Mutations in a minibinder against UPF0251 protein A3K03_05840

The target was the bacterial UPF0251 protein A3K03_05840.

Target sequence: MARPKICRKVALNPTITVFKPRGVPACELDIVTLEMDELEAVRLADLKGLYHANAAEQMHISRTTFGRVLEGAHKKIANALLHGKALVFNMKTDKSKSREEPRPLKPSLPD

Starting binder sequence: PSEKEIFREAFRIAAESDDEADLLQAMAFLHRRGISRRDRRLFARAFKYVGNPEAFEKFVESSIEDPEDKRQARRLFRLARRVLQ

Co-folded model of the target and the binder:
Amino acid sequence: MARPKICRKVALNPTITVFKPRGVPACELDIVTLEMDELEAVRLADLKGLYHANAAEQMHISRTTFGRVLEGAHKKIANALLHGKALVFNMKTDKSKSREEPRPLKPSLPD
Amino acid sequence: PSEKEIFREAFRIAAESDDEADLLQAMAFLHRRGISRRDRRLFARAFKYVGNPEAFEKFVESSIEDPEDKRQARRLFRLARRVLQ
């Protein structure tokens, strides 16, 4: 059991983490947050074109869980695009063990 | 951490650089901490006006009707001033 947070392996480490509508000041926008596992699911299924079973395997989750994660990601993306919201990637990585530095500054790796 | 400490950290995140993306990241941080949409929007306005108290008061008096929202906006603005000064 062990591999504690082994449940969702994410290979992504994006450097661009905010997408916003043009011409609307940030202070006037609503946001939609996309979790890194949601973004990874989109990458595997929608960009790479993997079957869900294969994509789930890469993420170390069940196929059923993958489907649920992907469906949630699709709804969030559609919400942002259709309602003019900013789409923000939640870069909280595995800093649960880094202990000392509070940084949510969002590294990406194992977190 | 208290709600005040959560907002204090959010102001630091928003001010990390001159890029508006930092404000959006701060709003995402507040969302993860359970802060309501209303308070997140008041936070964003307090940040926008932090350097201009006169403009902030004009905004509060002209654009906010609910007295409780006015009080919250002013609390957040005072906090923004303390953290970012």

All structures and binding outcomes here were computed, and none was checked by experiment.

When M27K+H31Q was modeled, the complex was stabilized relative to the starting design. Both positions lay in the binder's second helix. M27 had only rested against target I31, whereas K27 kept that contact, touched target C27 and hydrogen-bonded to the backbone of target A26, C27 and L29. H31 had grazed target I31 and T33, and Q31 settled against target I31. Lysine's flexible chain can bring a charged amine up to exposed backbone carbonyls, which plausibly explained the gain, although the mutations were not tested apart. This variant became the template.

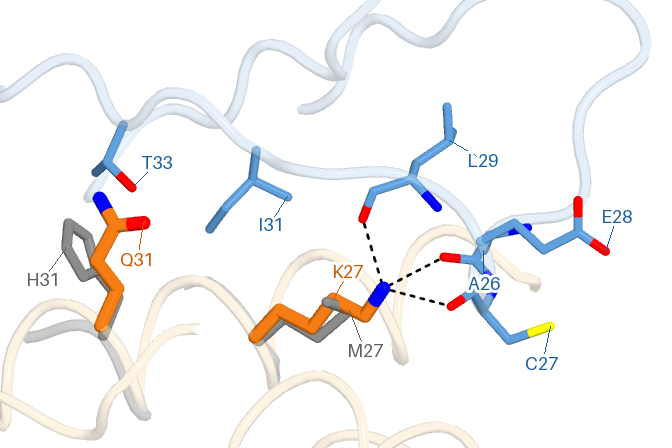
M27K+H31Q near target A26, C27, L29 and I31, with old side chains in gray, new ones in orange and target residues in blue. Throughout, dashed lines are the polar contacts of just the one model drawn; the discussion ignores those that don't recur across predictions.

The predicted affinity of E16R+K27I came out behind the template's. Binder position 16, in the first helix, had no lasting target contact with either side chain. I27 still lay against target I31 but had no polar group to keep the lysine's backbone hydrogen bonds. Binder L24 and A28 gained contact with target I31 and binder Q25 bonded to the backbone of target F89, but this apparently did not compensate. The template was kept.

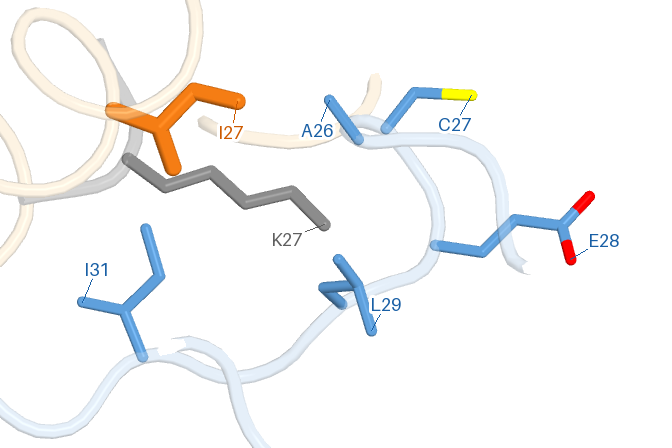
K27I beside target A26, C27, L29 and I31.

For E20S+R45P, the computed verdict was strongly unfavorable. Binder E20, in the second helix, had lain against target A26 and hydrogen-bonded to its backbone, while binder R45, in the third, had only brushed target C27 and E28. The variant could not be placed reliably, so its contacts were unknown. Serine may have been too short to replace glutamate, and proline may have distorted the third helix.

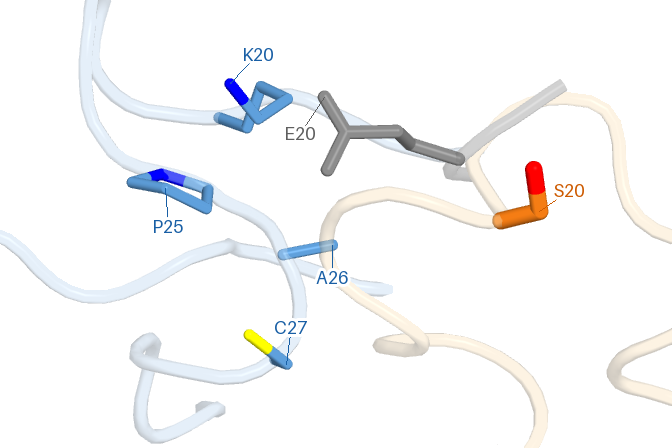
E20S near target K20, P25 and A26, with the variant laid onto the template's pose.

Modeling E16N+K27R greatly destabilized the complex, and no dependable binding arrangement emerged. Binder E16 had made no regular contact, so the loss of K27 was the more obvious suspect. Arginine keeps the positive charge, but its broad, flat tip may not have fitted where lysine's compact amine met the target backbone. A contribution from E16N could not be excluded.

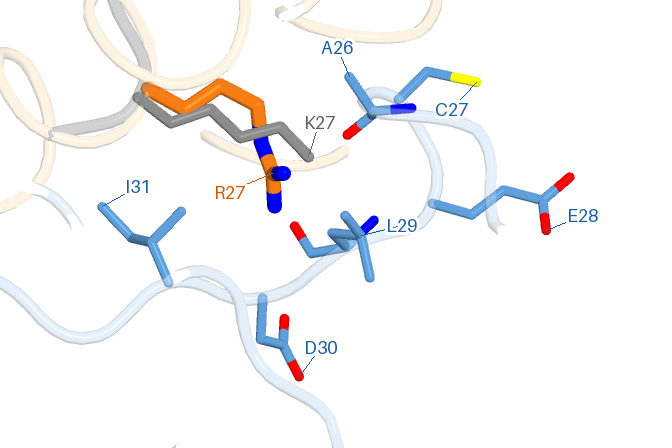
K27R near target A26, C27, L29 and I31, with the variant laid onto the template's pose.

Against the template, Q25E+A44M came out far behind in predicted affinity, and its position on the target was uncertain. Binder Q25, in the second helix, had hydrogen-bonded to target T17 and leaned on target V18. Binder A44, in the third, had sat against target C27. Glutamate would remove a hydrogen-bond donor and put a charge by a hydrophobic patch, while methionine would need much more room than alanine. Either could have been responsible.

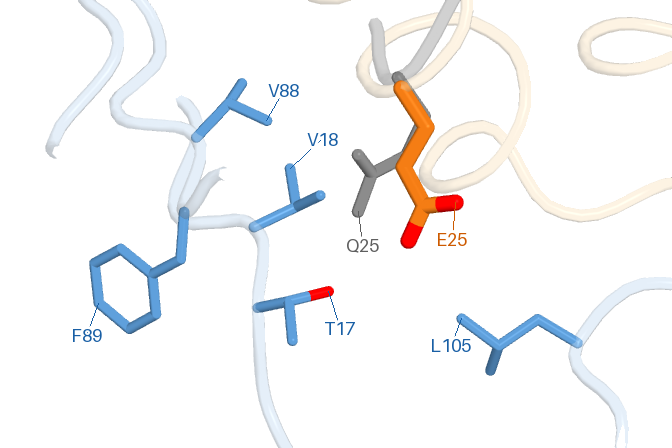
Q25E near target T17, V18, V88 and F89, with the variant laid onto the template's pose.

The binding prediction for S17P+A44I was very unfavorable. Binder position 17, in the loop between the first two helices, stayed clear of the target, and I44 touched target C27 just as alanine had. Along the second helix, binder L24 and A28 picked up target I31, binder Q31 lost it, and binder Q25 bonded to the backbone of target F89. These changes did not account for so large a drop. Proline may have altered the loop, or the branched isoleucine may have fitted poorly.

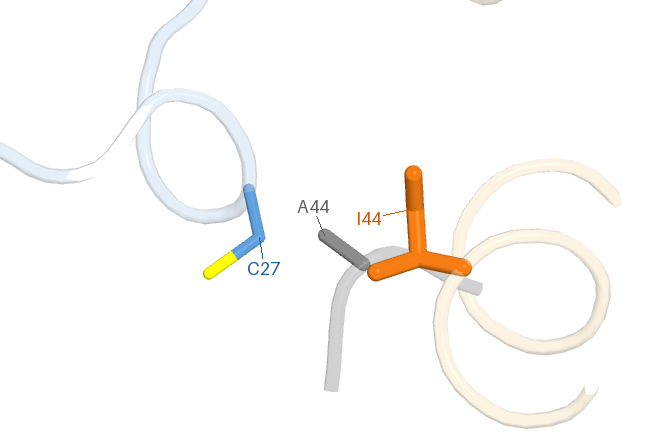
A44I beside target C27.

With E16L+S17A, the modeled complex was much less stable. Neither binder position held a contact with the target before or after, and the only difference at the interface was a new hydrogen bond from binder R32 to target N90. The contacts did not explain the result. Serine often helps organize the turn at a helix end, so an effect on the binder's own structure was possible.

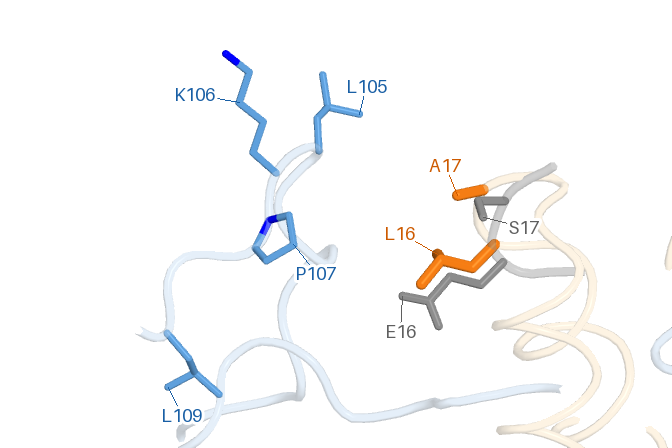
E16L+S17A with target L105, K106, P107 and L109.

In predicted affinity, E16Y+S17F fell far behind the template. Where the original side chains had touched nothing on the target, Y16 met target R103 and F17 skimmed target E101. Both partners lay in the target's highly charged C-terminal stretch, outside the main site, and probably offered aromatic rings little. Like the proline and alanine variants, this one lacked binder S17, which suggested that the serine mattered indirectly.

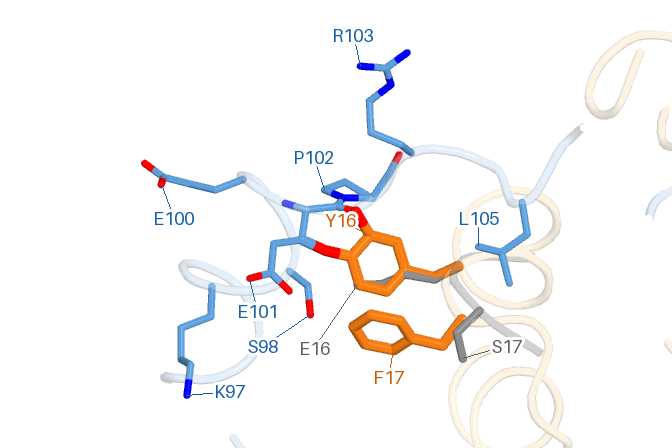
E16Y+S17F near target E101, P102 and R103, with the old binder laid onto the new pose.

The computed verdict on E16Y+Q25H was neutral. Y16 now rested on target P102. H25 preserved glutamine's hydrogen bond to target T17 and its contact with target V18, and also reached target V88. The binder shifted, and its L24 lost target V18. Histidine, usually uncharged and able to donate a hydrogen bond, seemed an adequate substitute here. Since E16Y was tolerated in this pairing, S17F was the likelier cause of the previous drop. The template stayed as it was.

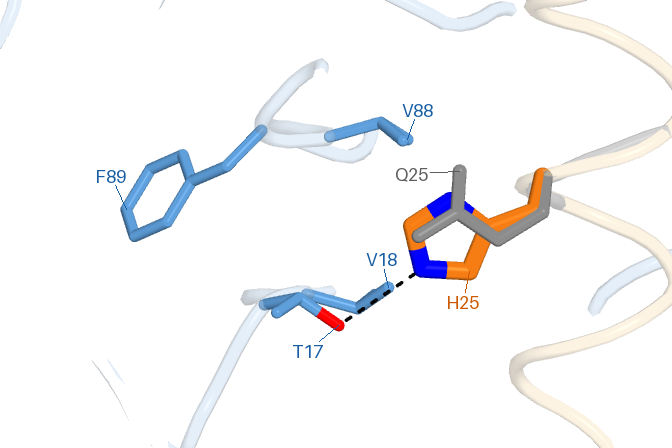
Q25H near target T17, V18 and V88, with the old binder laid onto the new pose.

When R37N+A44M was modeled, the complex was strongly destabilized. Binder R37, in the third helix, had formed a salt bridge with target D30, and the short, neutral asparagine no longer reached the target. M44 stayed against target C27, but binder K27 lost its hydrogen bonds to the backbone of target A26 and C27. The larger side chain may have disturbed the fit around target C27, adding to the cost of the missing salt bridge.

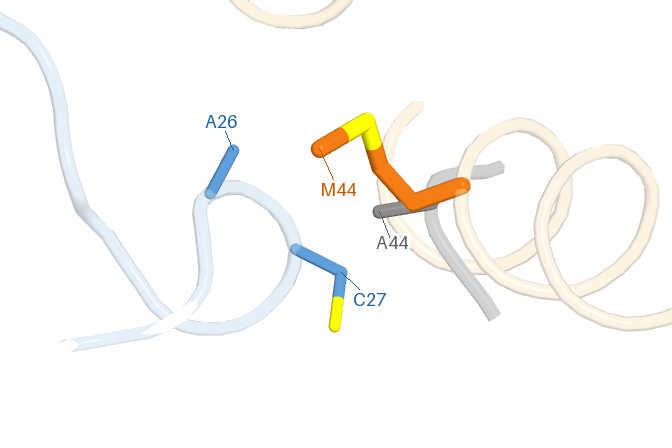
A44M beside target A26 and C27.

The expected affinity of L24I+R37H came out behind the template's. Binder L24, in the second helix, had nestled among target V18, K20, A26, L29 and A86. Isoleucine exchanged target L29 for I31, the binder shifted, and its Q31 slipped off target I31. H37 replaced the salt bridge to target D30 with a hydrogen bond. Both the different branching at position 24 and the weaker charge pairing at 37 could have contributed.

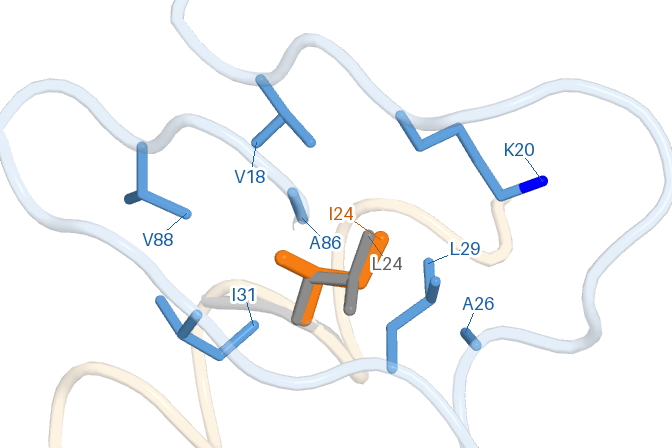
L24I among target V18, K20, A26, L29, I31 and A86, with the old binder laid onto the new pose.

For D22S+R45Y, the predicted verdict was favorable. Binder position 22, in the second helix, remained out of contact. Where R45 had hardly reached target C27 and E28, Y45 lay against the cysteine and hydrogen-bonded to the glutamate. Binder L24 gained target I31, binder Q25 bonded to the backbone of target F89, and binder Q31 traded its packing on target I31 for a bond to that residue's backbone. Binder L23 lost target C27. Tyrosine's ring and hydroxyl appeared well matched to a nonpolar side chain next to an acidic one, though D22S may have helped too. This variant became the template, carrying M27K+H31Q with it.

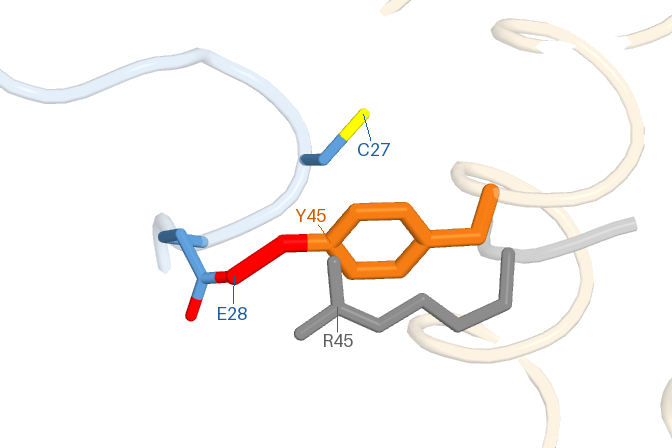
R45Y beside target C27 and E28.

Modeling D18G+K48H destabilized the complex relative to the new template. Binder position 18, in the loop, contacted the target in neither form, and H48, in the third helix, touched target C27 as lysine had. Binder L24 lost target I31 and binder Q31 went back from hydrogen bonding to packing there, while binder L23 regained target C27 and binder R32 bonded to target N90. These mixed changes gave no clear cause, although glycine may have loosened the loop. Neither mutation was kept.

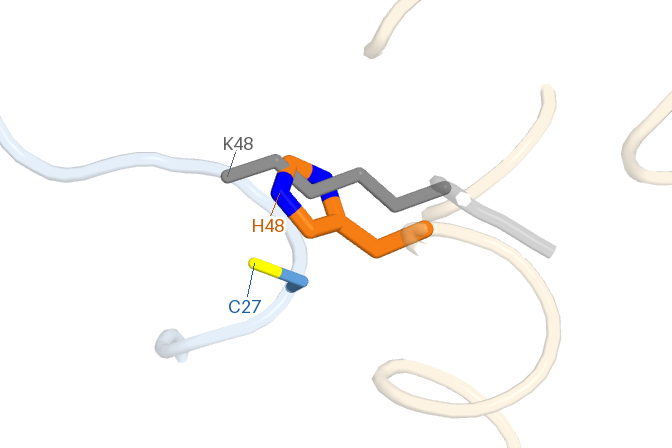
K48H beside target C27.

Compared with the template, L24K+A44G came out far behind in computed affinity, with no trustworthy placement on the target. Lysine would put a charge in the largely hydrophobic pocket that binder L24 had filled, close to the like charge of target K20. Glycine would remove the methyl group by which binder A44 met target C27 and could also weaken the third helix.

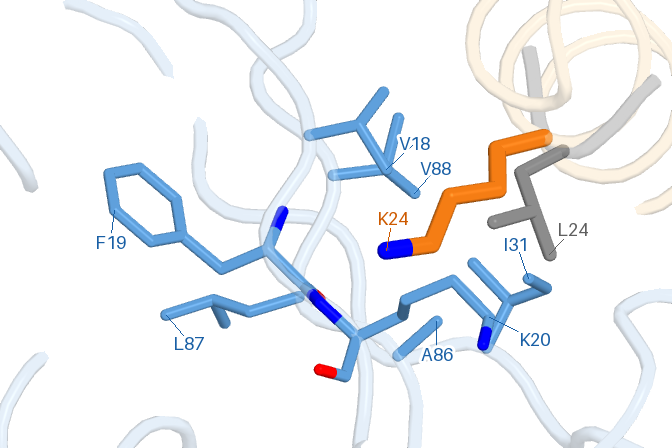
L24K near target V18, K20, I31 and A86, with the variant laid onto the template's pose.

The modeled verdict on L24I+Q31F was heavily unfavorable. I24 kept target V18, K20, A26 and A86 but lost target L29 and I31. F31 lay against target I31 but could not reproduce glutamine's hydrogen bond to its backbone. Binder Q25 also lost target V88 and F89, and binder K27 lost target I31. Isoleucine had missed target L29 in both variants that carried it, suggesting that leucine's shape suited the pocket better.

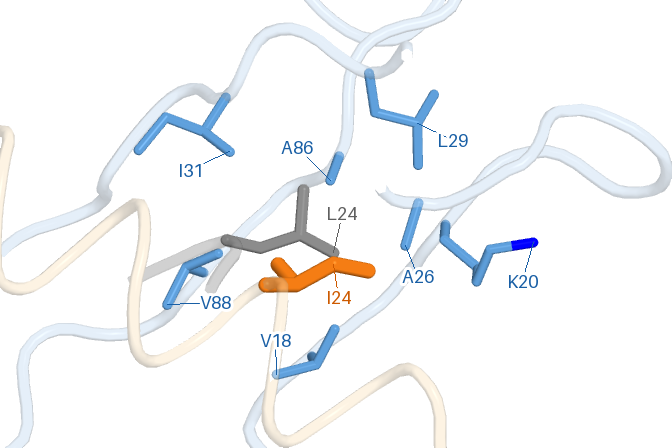
L24I among target V18, K20, A26, L29, I31 and A86.

When E20L+R41A was modeled, the complex was greatly destabilized. In this template, binder E20 formed a salt bridge with target K20 as well as its bond to the backbone of target A26, and binder R41, in the third helix, paired with target E28. L20 kept only the packing against target A26, and A41 just grazed target C27. The binder shifted, its L23 leaving target A26 and its L24 leaving target A86. The charge pairs had probably helped hold it in register.

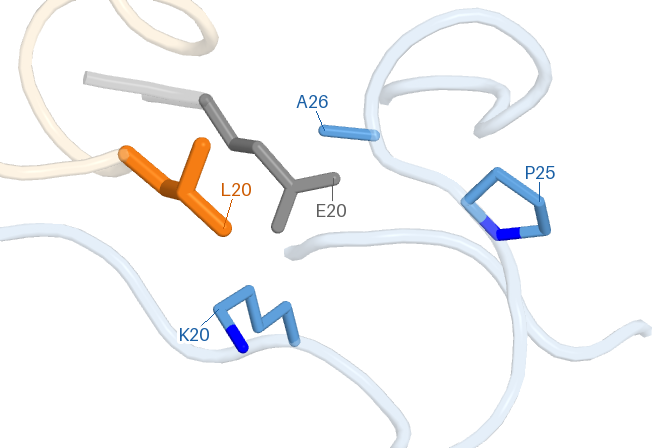
E20L beside target K20, P25 and A26.

The best design overall was the template carrying D22S+M27K+H31Q+R45Y. It was predicted to bind far better than the starting design, with a confidently modeled interface.

Final binder sequence: PSEKEIFREAFRIAAESDDEASLLQAKAFLQRRGISRRDRRLFAYAFKYVGNPEAFEKFVESSIEDPEDKRQARRLFRLARRVLQ

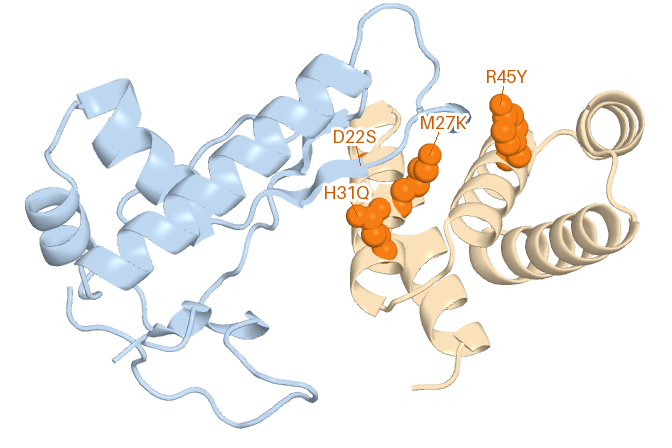
The final complex, with the target in pale blue, the binder in pale orange and the side chains that differ from the start as orange spheres.

The predictions favored a binder whose second helix combined hydrophobic packing with hydrogen bonds to the target's backbone. Leucine at binder position 24 filled the pocket of target V18, K20, A26, L29, I31 and A86, with binder A21, L23 and A28 covering the nearby surface. Lysine at 27 engaged the backbone of target A26, C27 and L29, and glutamine at 31 that of target I31. Position 25 suited a neutral hydrogen-bond donor for target T17, either glutamine or apparently histidine. Around this core, the favored charges were binder E20 opposite target K20, and binder R37 and R41 opposite target D30 and E28. The third helix covered target C27 with a small alanine at 44, a tyrosine at 45 that also bonded to target E28, and a lysine at 48.

The predictions argued against removing those charge pairs, replacing binder L24 or K27 even with similar residues, changing the size of binder A44, or putting proline in the third helix. They also favored leaving the binder's loop residues S17 and D18 alone, despite their lack of target contacts. Because every variant carried two mutations, these preferences for single positions remained inferences.